The target was a YecA family protein from Pseudoxanthomonas.

Target sequence: MMEPMTEAELDELSWFLGEHAQARDGMTLEILDGFLSALVVGPALVMPSEYLPFIWPKGQWQDVEQAQGAFERIIRFWNHIVWRVQASAEEQSPEIEAMLIPCLMLPEKDDGEGEDTDEPDLSDIPDDFPFAFGWASGFLQGVSLRQEHWAAWAETHEDIADDLELIAALAVIDRDHALEMDLPELEPMDFQERFEACMDLPAILLEMNLQRLEDLRPQPARREPQPGRNDPCNCGSGLKYKKCCGAGGQGRVIH

Starting binder sequence: MEKIFELFKNPHEFIIFVFKYMLRKIKKKAKEKGFSKEELEKEKKKLKKYFKGMGLSEEDLKD

All structures here were modeled, and every effect on binding is a prediction drawn from them rather than a measurement.

The first step, with the starting design as the reference, was F51W. Phe51, in the binder's third helix, lay against the target's Phe133. This substitution tended to worsen predicted binding. Trp51 still met Phe133 and found no further partner, which suggested that the larger ring added bulk without a useful gain in buried surface.

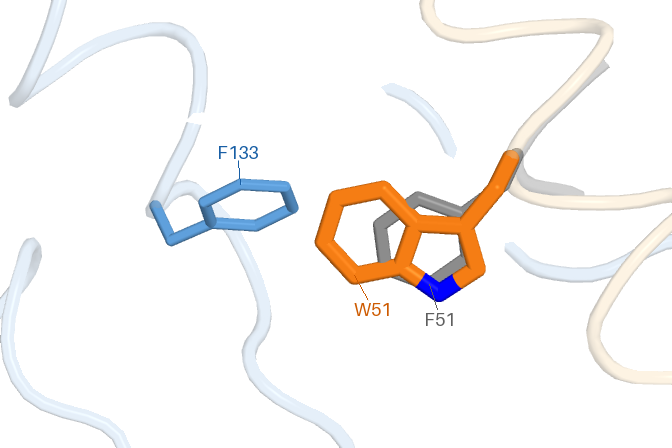
F51W beside target Phe133, with the old side chain in gray, the new one in orange and target residues in blue. Dashes in these pictures mark polar contacts in a single prediction; the text goes by what most predictions agree on, which may be fewer bonds.

The second step was K3R, in the binder's first helix, where Lys3 formed a salt bridge with the target's Asp182. It seemed from the models that the variant bound about as strongly as the reference. Arg3 gave up the salt bridge but hydrogen-bonded to the backbone of target Met181 and touched target Leu183. One polar interaction had apparently paid for another, and Lys3 was retained.

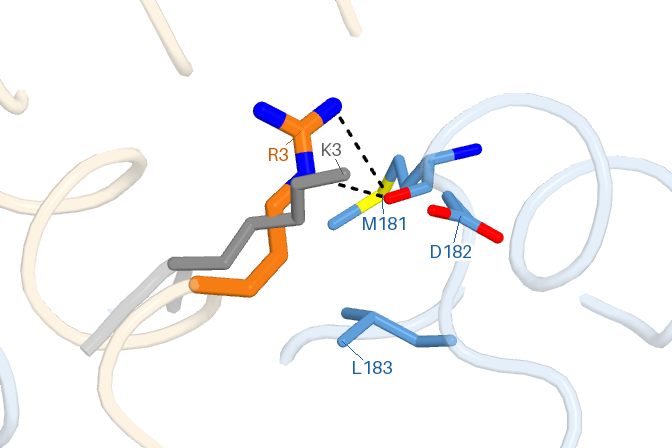
K3R with target Met181, Asp182 and Leu183.

The third step was K25R+F51E. Lys25, in the binder's second helix, formed salt bridges with target Asp128 and Asp174, while Phe51 rested on target Phe133. The pair was flagged as probably far looser in binding than the reference. No reliable bound arrangement emerged, so the new contacts could not be read. Arginine kept the positive charge, whereas glutamate put a carboxylate where a hydrophobic ring had been. The latter was the likelier problem on chemical grounds, but neither substitution was tested alone.

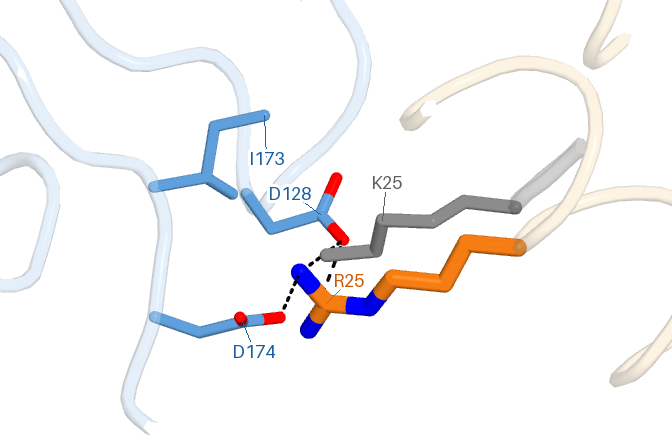
K25R with target Asp128, Ile173 and Asp174.

The fourth step, I15N+K25Y, changed two residues of the binder's second helix. Ile15 touched target Ile31 and Phe133, and Lys25 paired with the two target aspartates. The predicted outlook for binding was strongly negative, and the binder's position on the target was again uncertain. Placing an amide against a nonpolar patch while removing a charge from an acidic one could have weakened both sites.

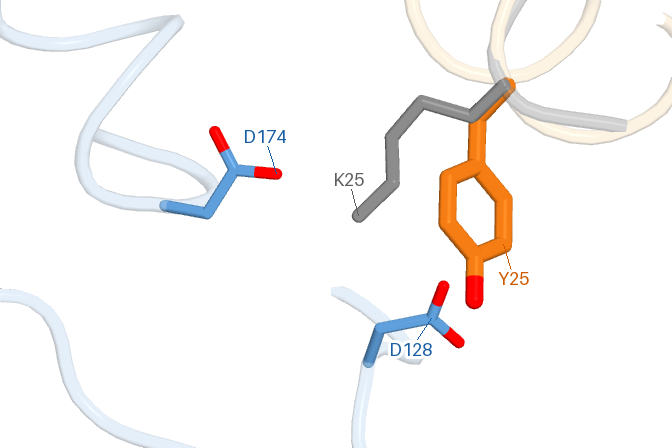
K25Y with target Asp128 and Asp174, the variant laid onto the earlier design's pose.

The fifth step was L7F+K25Y. Leu7, in the binder's first helix, contacted target Met181 and Leu183, and Lys25 again began with its salt bridges. The mutant was expected to bind less avidly than the reference. Phe7 reached only Met181, and Tyr25 leaned on target Asp128 without being able to pair with its charge. Binder Arg24 also lost its salt bridge to target Glu180. Lost charge pairing and a poorly fitting ring were both plausible causes. Because this variant kept a defined position despite Tyr25, Asn15 may have contributed to the larger loss in the preceding step.

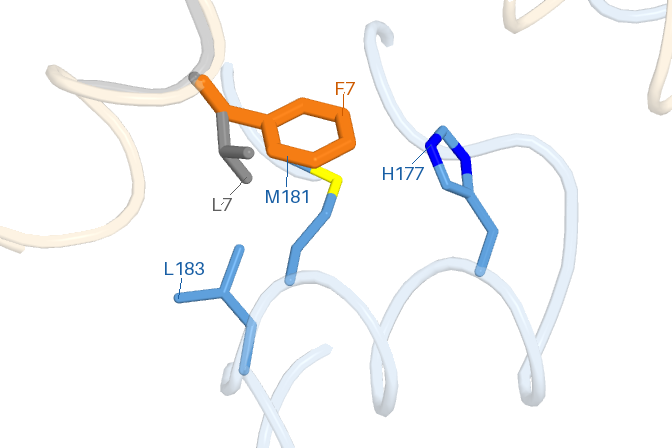
L7F with target His177, Met181 and Leu183.

The sixth step, K46F+F51M, lay in the binder's third helix. Lys46 only grazed target Asp110, and Phe51 met target Phe133. Together these substitutions tended to worsen predicted binding greatly. The models gave no dependable complex to inspect. Flexible methionine may have been a poor replacement for the ring, or the new phenylalanine may have been ill suited to an acidic neighborhood, and the two effects could not be separated.

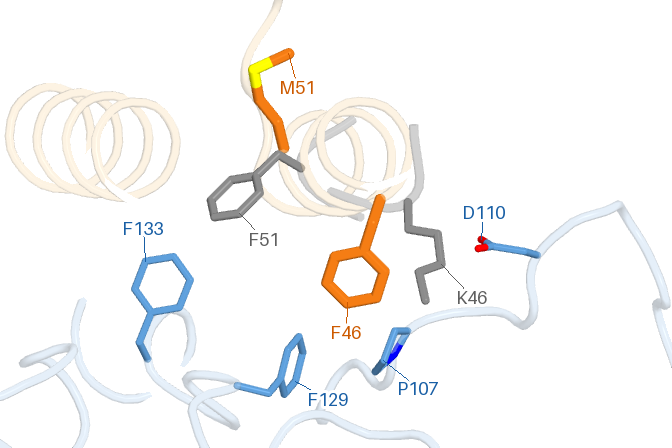
K46F+F51M with target Pro107, Asp110, Phe129 and Phe133.

The seventh step was E2D, near the start of the binder's first helix, where Glu2 made only glancing contact with target Gln147. The variant appeared in the predictions to bind about as strongly as the reference. Residue 2 now formed a hydrogen bond to Gln147 through its backbone. Shortening an acidic side chain at the edge of the interface probably mattered little, and the substitution was not kept.

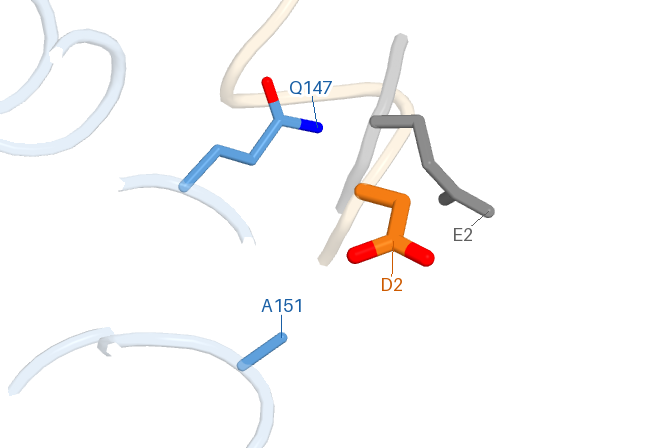
E2D with target Gln147 and Ala151.

The eighth step was H12N. His12, early in the binder's second helix, lay against Asp25 in a target loop. Predicted binding was probably indistinguishable from that of the reference. Asn12 scarcely reached Asp25, implying that the histidine contact had contributed little. The starting design remained the reference.

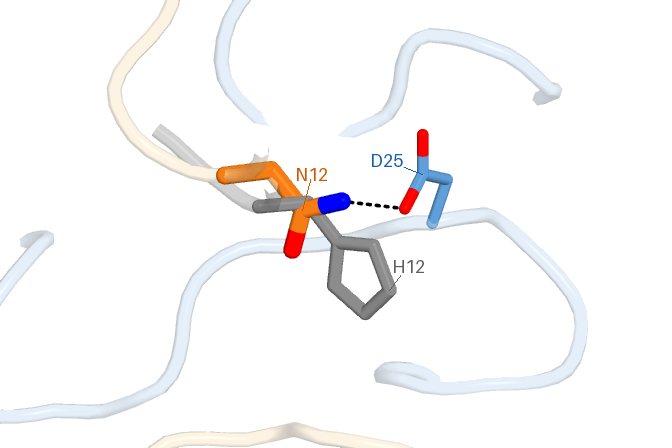
H12N with target Asp25.

The ninth step was F14H, in the binder's second helix, where Phe14 contacted target Ser137, His177 and Met181. The predicted outlook for binding was strongly positive. His14 kept the contact with Met181 and formed a hydrogen bond to the backbone of target Ala171. Nearby, binder Pro11 gained contacts with target Ile31 and Ser137, although binder Ile4 and Phe8 lost touch with target Leu183 and Ser137, respectively. The likely advantage was that histidine offered a flat ring for packing while also satisfying a backbone polar group, which phenylalanine could not do. This variant became the reference.

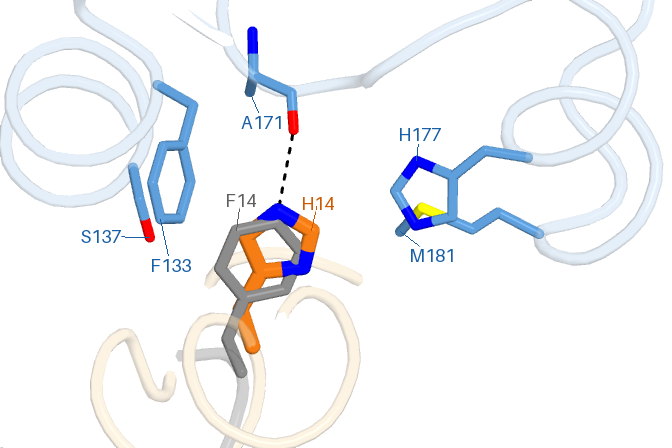
F14H with target Phe133, Ser137, Ala171, His177 and Met181.

The tenth step was K49A. Lys49, in the binder's third helix, lay alongside target Glu108 and formed a salt bridge with it. The mutant was expected to bind much as the reference did. Ala49 had no persistent contact with the target, so the salt bridge had evidently been dispensable, as charge pairs exposed to water often are. Lys49 nevertheless stayed in the reference.

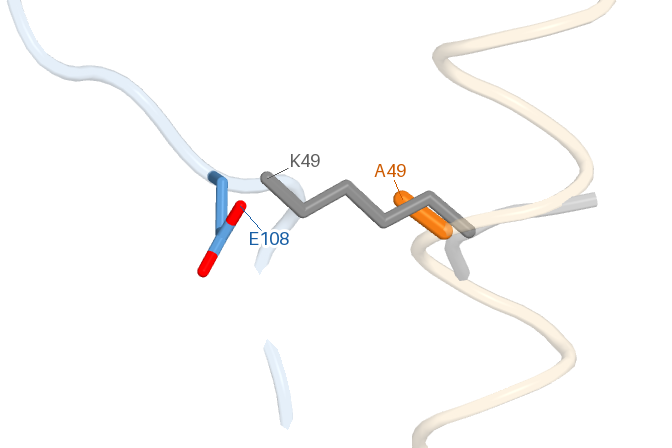
K49A with target Glu108.

The eleventh step was F8W+F51Y. Phe8, in the binder's first helix, sat among target Leu140, Ala171 and Met181, and Phe51 touched target Phe133. The combination tended to worsen predicted binding. Trp8 spread to target Ser137, Val172 and Leu183 but left Met181, while Tyr51 still met Phe133. Binder Tyr50 gained a hydrogen bond to the backbone of target Met105, but binder His14 lost Met181 and binder Lys3 lost a hydrogen bond to the backbone of target Asp182. The larger rings may have displaced their neighbors, though neither could be blamed individually.

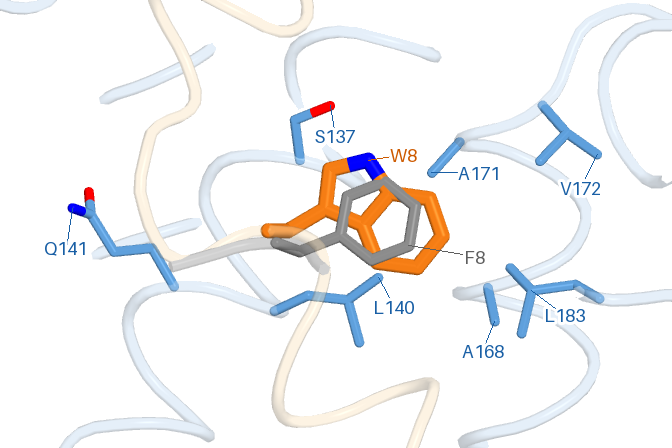
F8W with target Ser137, Leu140, Ala171, Val172 and Leu183.

The twelfth step was L7A, at the binder leucine that rested on target Met181 and Leu183. It seemed from the models that the variant bound more strongly than the reference. Ala7 only brushed those residues, but binder Phe8 now reached Leu183 and binder Met1 reached target Ala161. A smaller side chain may have let the first helix settle more favorably, a reading consistent with the poorer result for the variant carrying Phe7. The design with F14H+L7A became the reference.

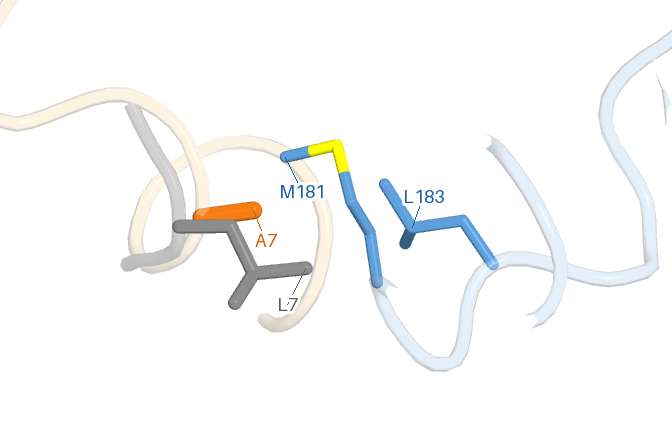
L7A with target Met181 and Leu183.

The thirteenth step was H12R. In the reference, binder His12 touched target Asp25 and hydrogen-bonded to it. The variant was flagged as probably equal to the reference in binding. Arg12 formed a salt bridge with Asp25, yet this brought no predicted advantage. Taken with H12N, the result suggested a tolerant position for polar residues, and His12 was retained.

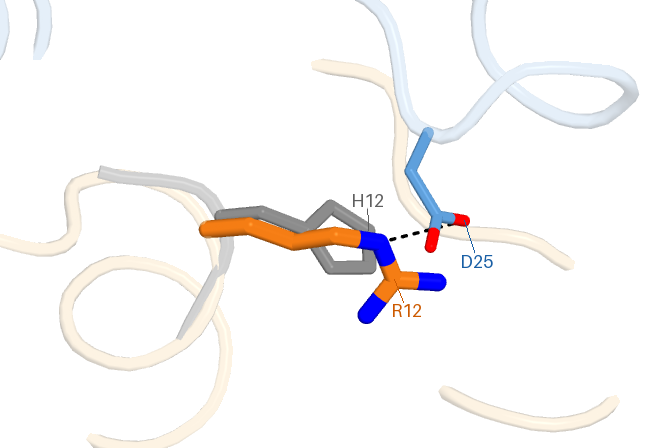
H12R with target Asp25.

The fourteenth step was P11A+M54F. Pro11, at the start of the binder's second helix, contacted target Ile31, Ser137 and Gln141. Met54, in its third helix, contacted target Glu30, Met105 and Phe133 and made a backbone hydrogen bond to target Thr28. The predicted outlook for binding was positive. Ala11 left Ile31 but formed a backbone hydrogen bond to Gln141, as binder Lys9 lost its own. Phe54 kept the packing partners of methionine and added target Ile31 and Gly134, while the bond to Thr28 passed to binder Gly53. The ring probably filled this largely nonpolar patch better, and alanine restored the backbone NH that proline lacks. The gain could be credited only to the pair, and both substitutions entered the reference.

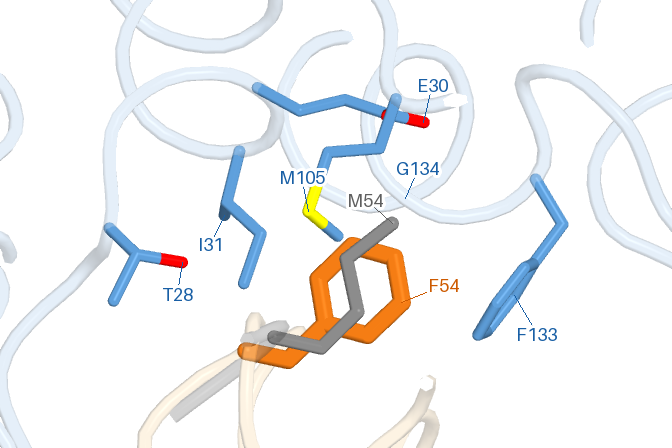
M54F with target Thr28, Glu30, Ile31, Met105, Phe133 and Gly134.

The fifteenth step was I15T, at the binder isoleucine that touched target Ile31 and Phe133. The mutant was expected to bind about as avidly as the reference. Thr15 kept Phe133 but lost Ile31, amid small gains and losses elsewhere. Threonine retains a branched shape and a methyl group, both absent from the asparagine tried earlier, and these may have preserved enough packing. Ile15 was retained.

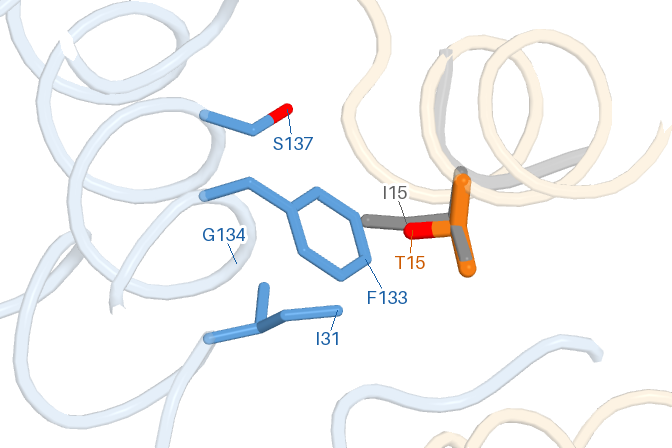
I15T with target Ile31, Phe133, Gly134 and Ser137.

The sixteenth step was F8W+L56R. Binder Phe8 now contacted target Leu140, Ala171, Val172, Met181 and Leu183, and Leu56, in the binder's tail, made a backbone hydrogen bond to target Gln22. These substitutions tended to worsen predicted binding. Trp8 kept its predecessor's partners and added target Ser137. Arg56 exchanged the Gln22 bond for a salt bridge with target Asp25 and a hydrogen bond to the backbone of target Gly26. Meanwhile, binder His12 lost its packing against Asp25, and binder Lys3 again lost its bond to the backbone of target Asp182. The contacts did not clearly explain the decline. Both Trp8 variants had fared worse, hinting at crowding, but each carried a second substitution.

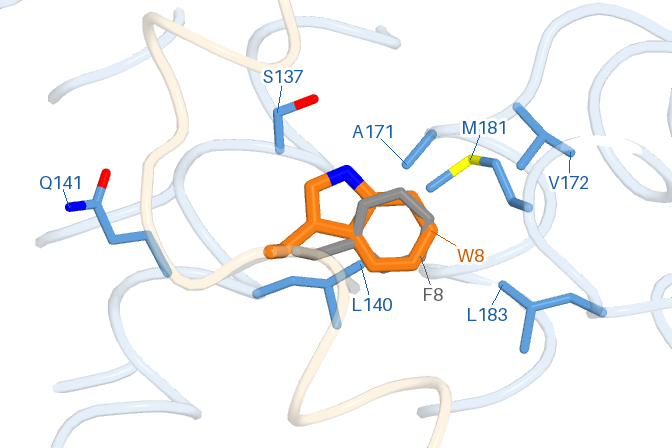
F8W with target Ser137, Leu140, Ala171, Val172, Met181 and Leu183.

The best design overall carried L7A+P11A+F14H+M54F and was predicted to bind far better than the starting design, with a confidently modeled interface.

Final binder sequence: MEKIFEAFKNAHEHIIFVFKYMLRKIKKKAKEKGFSKEELEKEKKKLKKYFKGFGLSEEDLKD

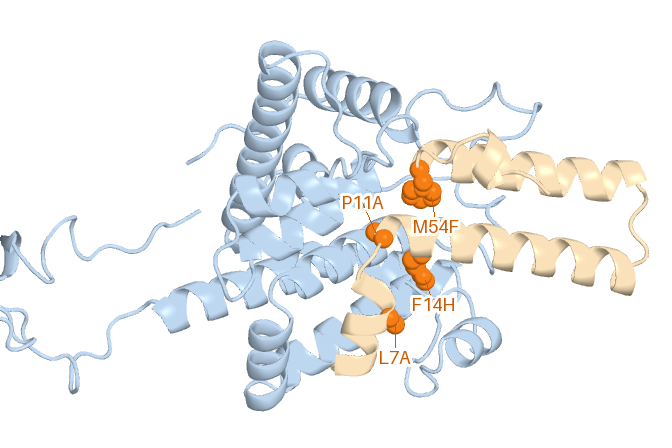
The final complex, with the target in pale blue, the binder in pale orange and the side chains that differ from the start as orange spheres.

The predictions favored closely fitting hydrophobic side chains in two regions. In one, binder Phe8 lay among target Leu140, Ala171, Val172, Met181 and Leu183, with a small residue at binder position 7 and a histidine at 14 that could bond to the Ala171 backbone. In the other, binder Ile15, Phe51 and Phe54 gathered around target Phe133, with Phe54 favored in combination with Ala11. Binder Phe5, Val18, Tyr21 and Tyr50 also supported the modeled interface but were never varied.

Among the charged residues, the predictions favored keeping binder Lys25 between target Asp128 and Asp174, although it was changed only alongside other positions. Binder positions 2, 3, 12 and 49 tolerated the replacements tried, and position 15 accepted threonine. The predictions argued against tryptophan at binder position 51 and, less directly, against other replacements there or larger rings at 7 and 8. Extra bulk and peripheral salt bridges were not enough in themselves; the largest predicted gain came from a ring that could both pack against the target and hydrogen-bond to its backbone.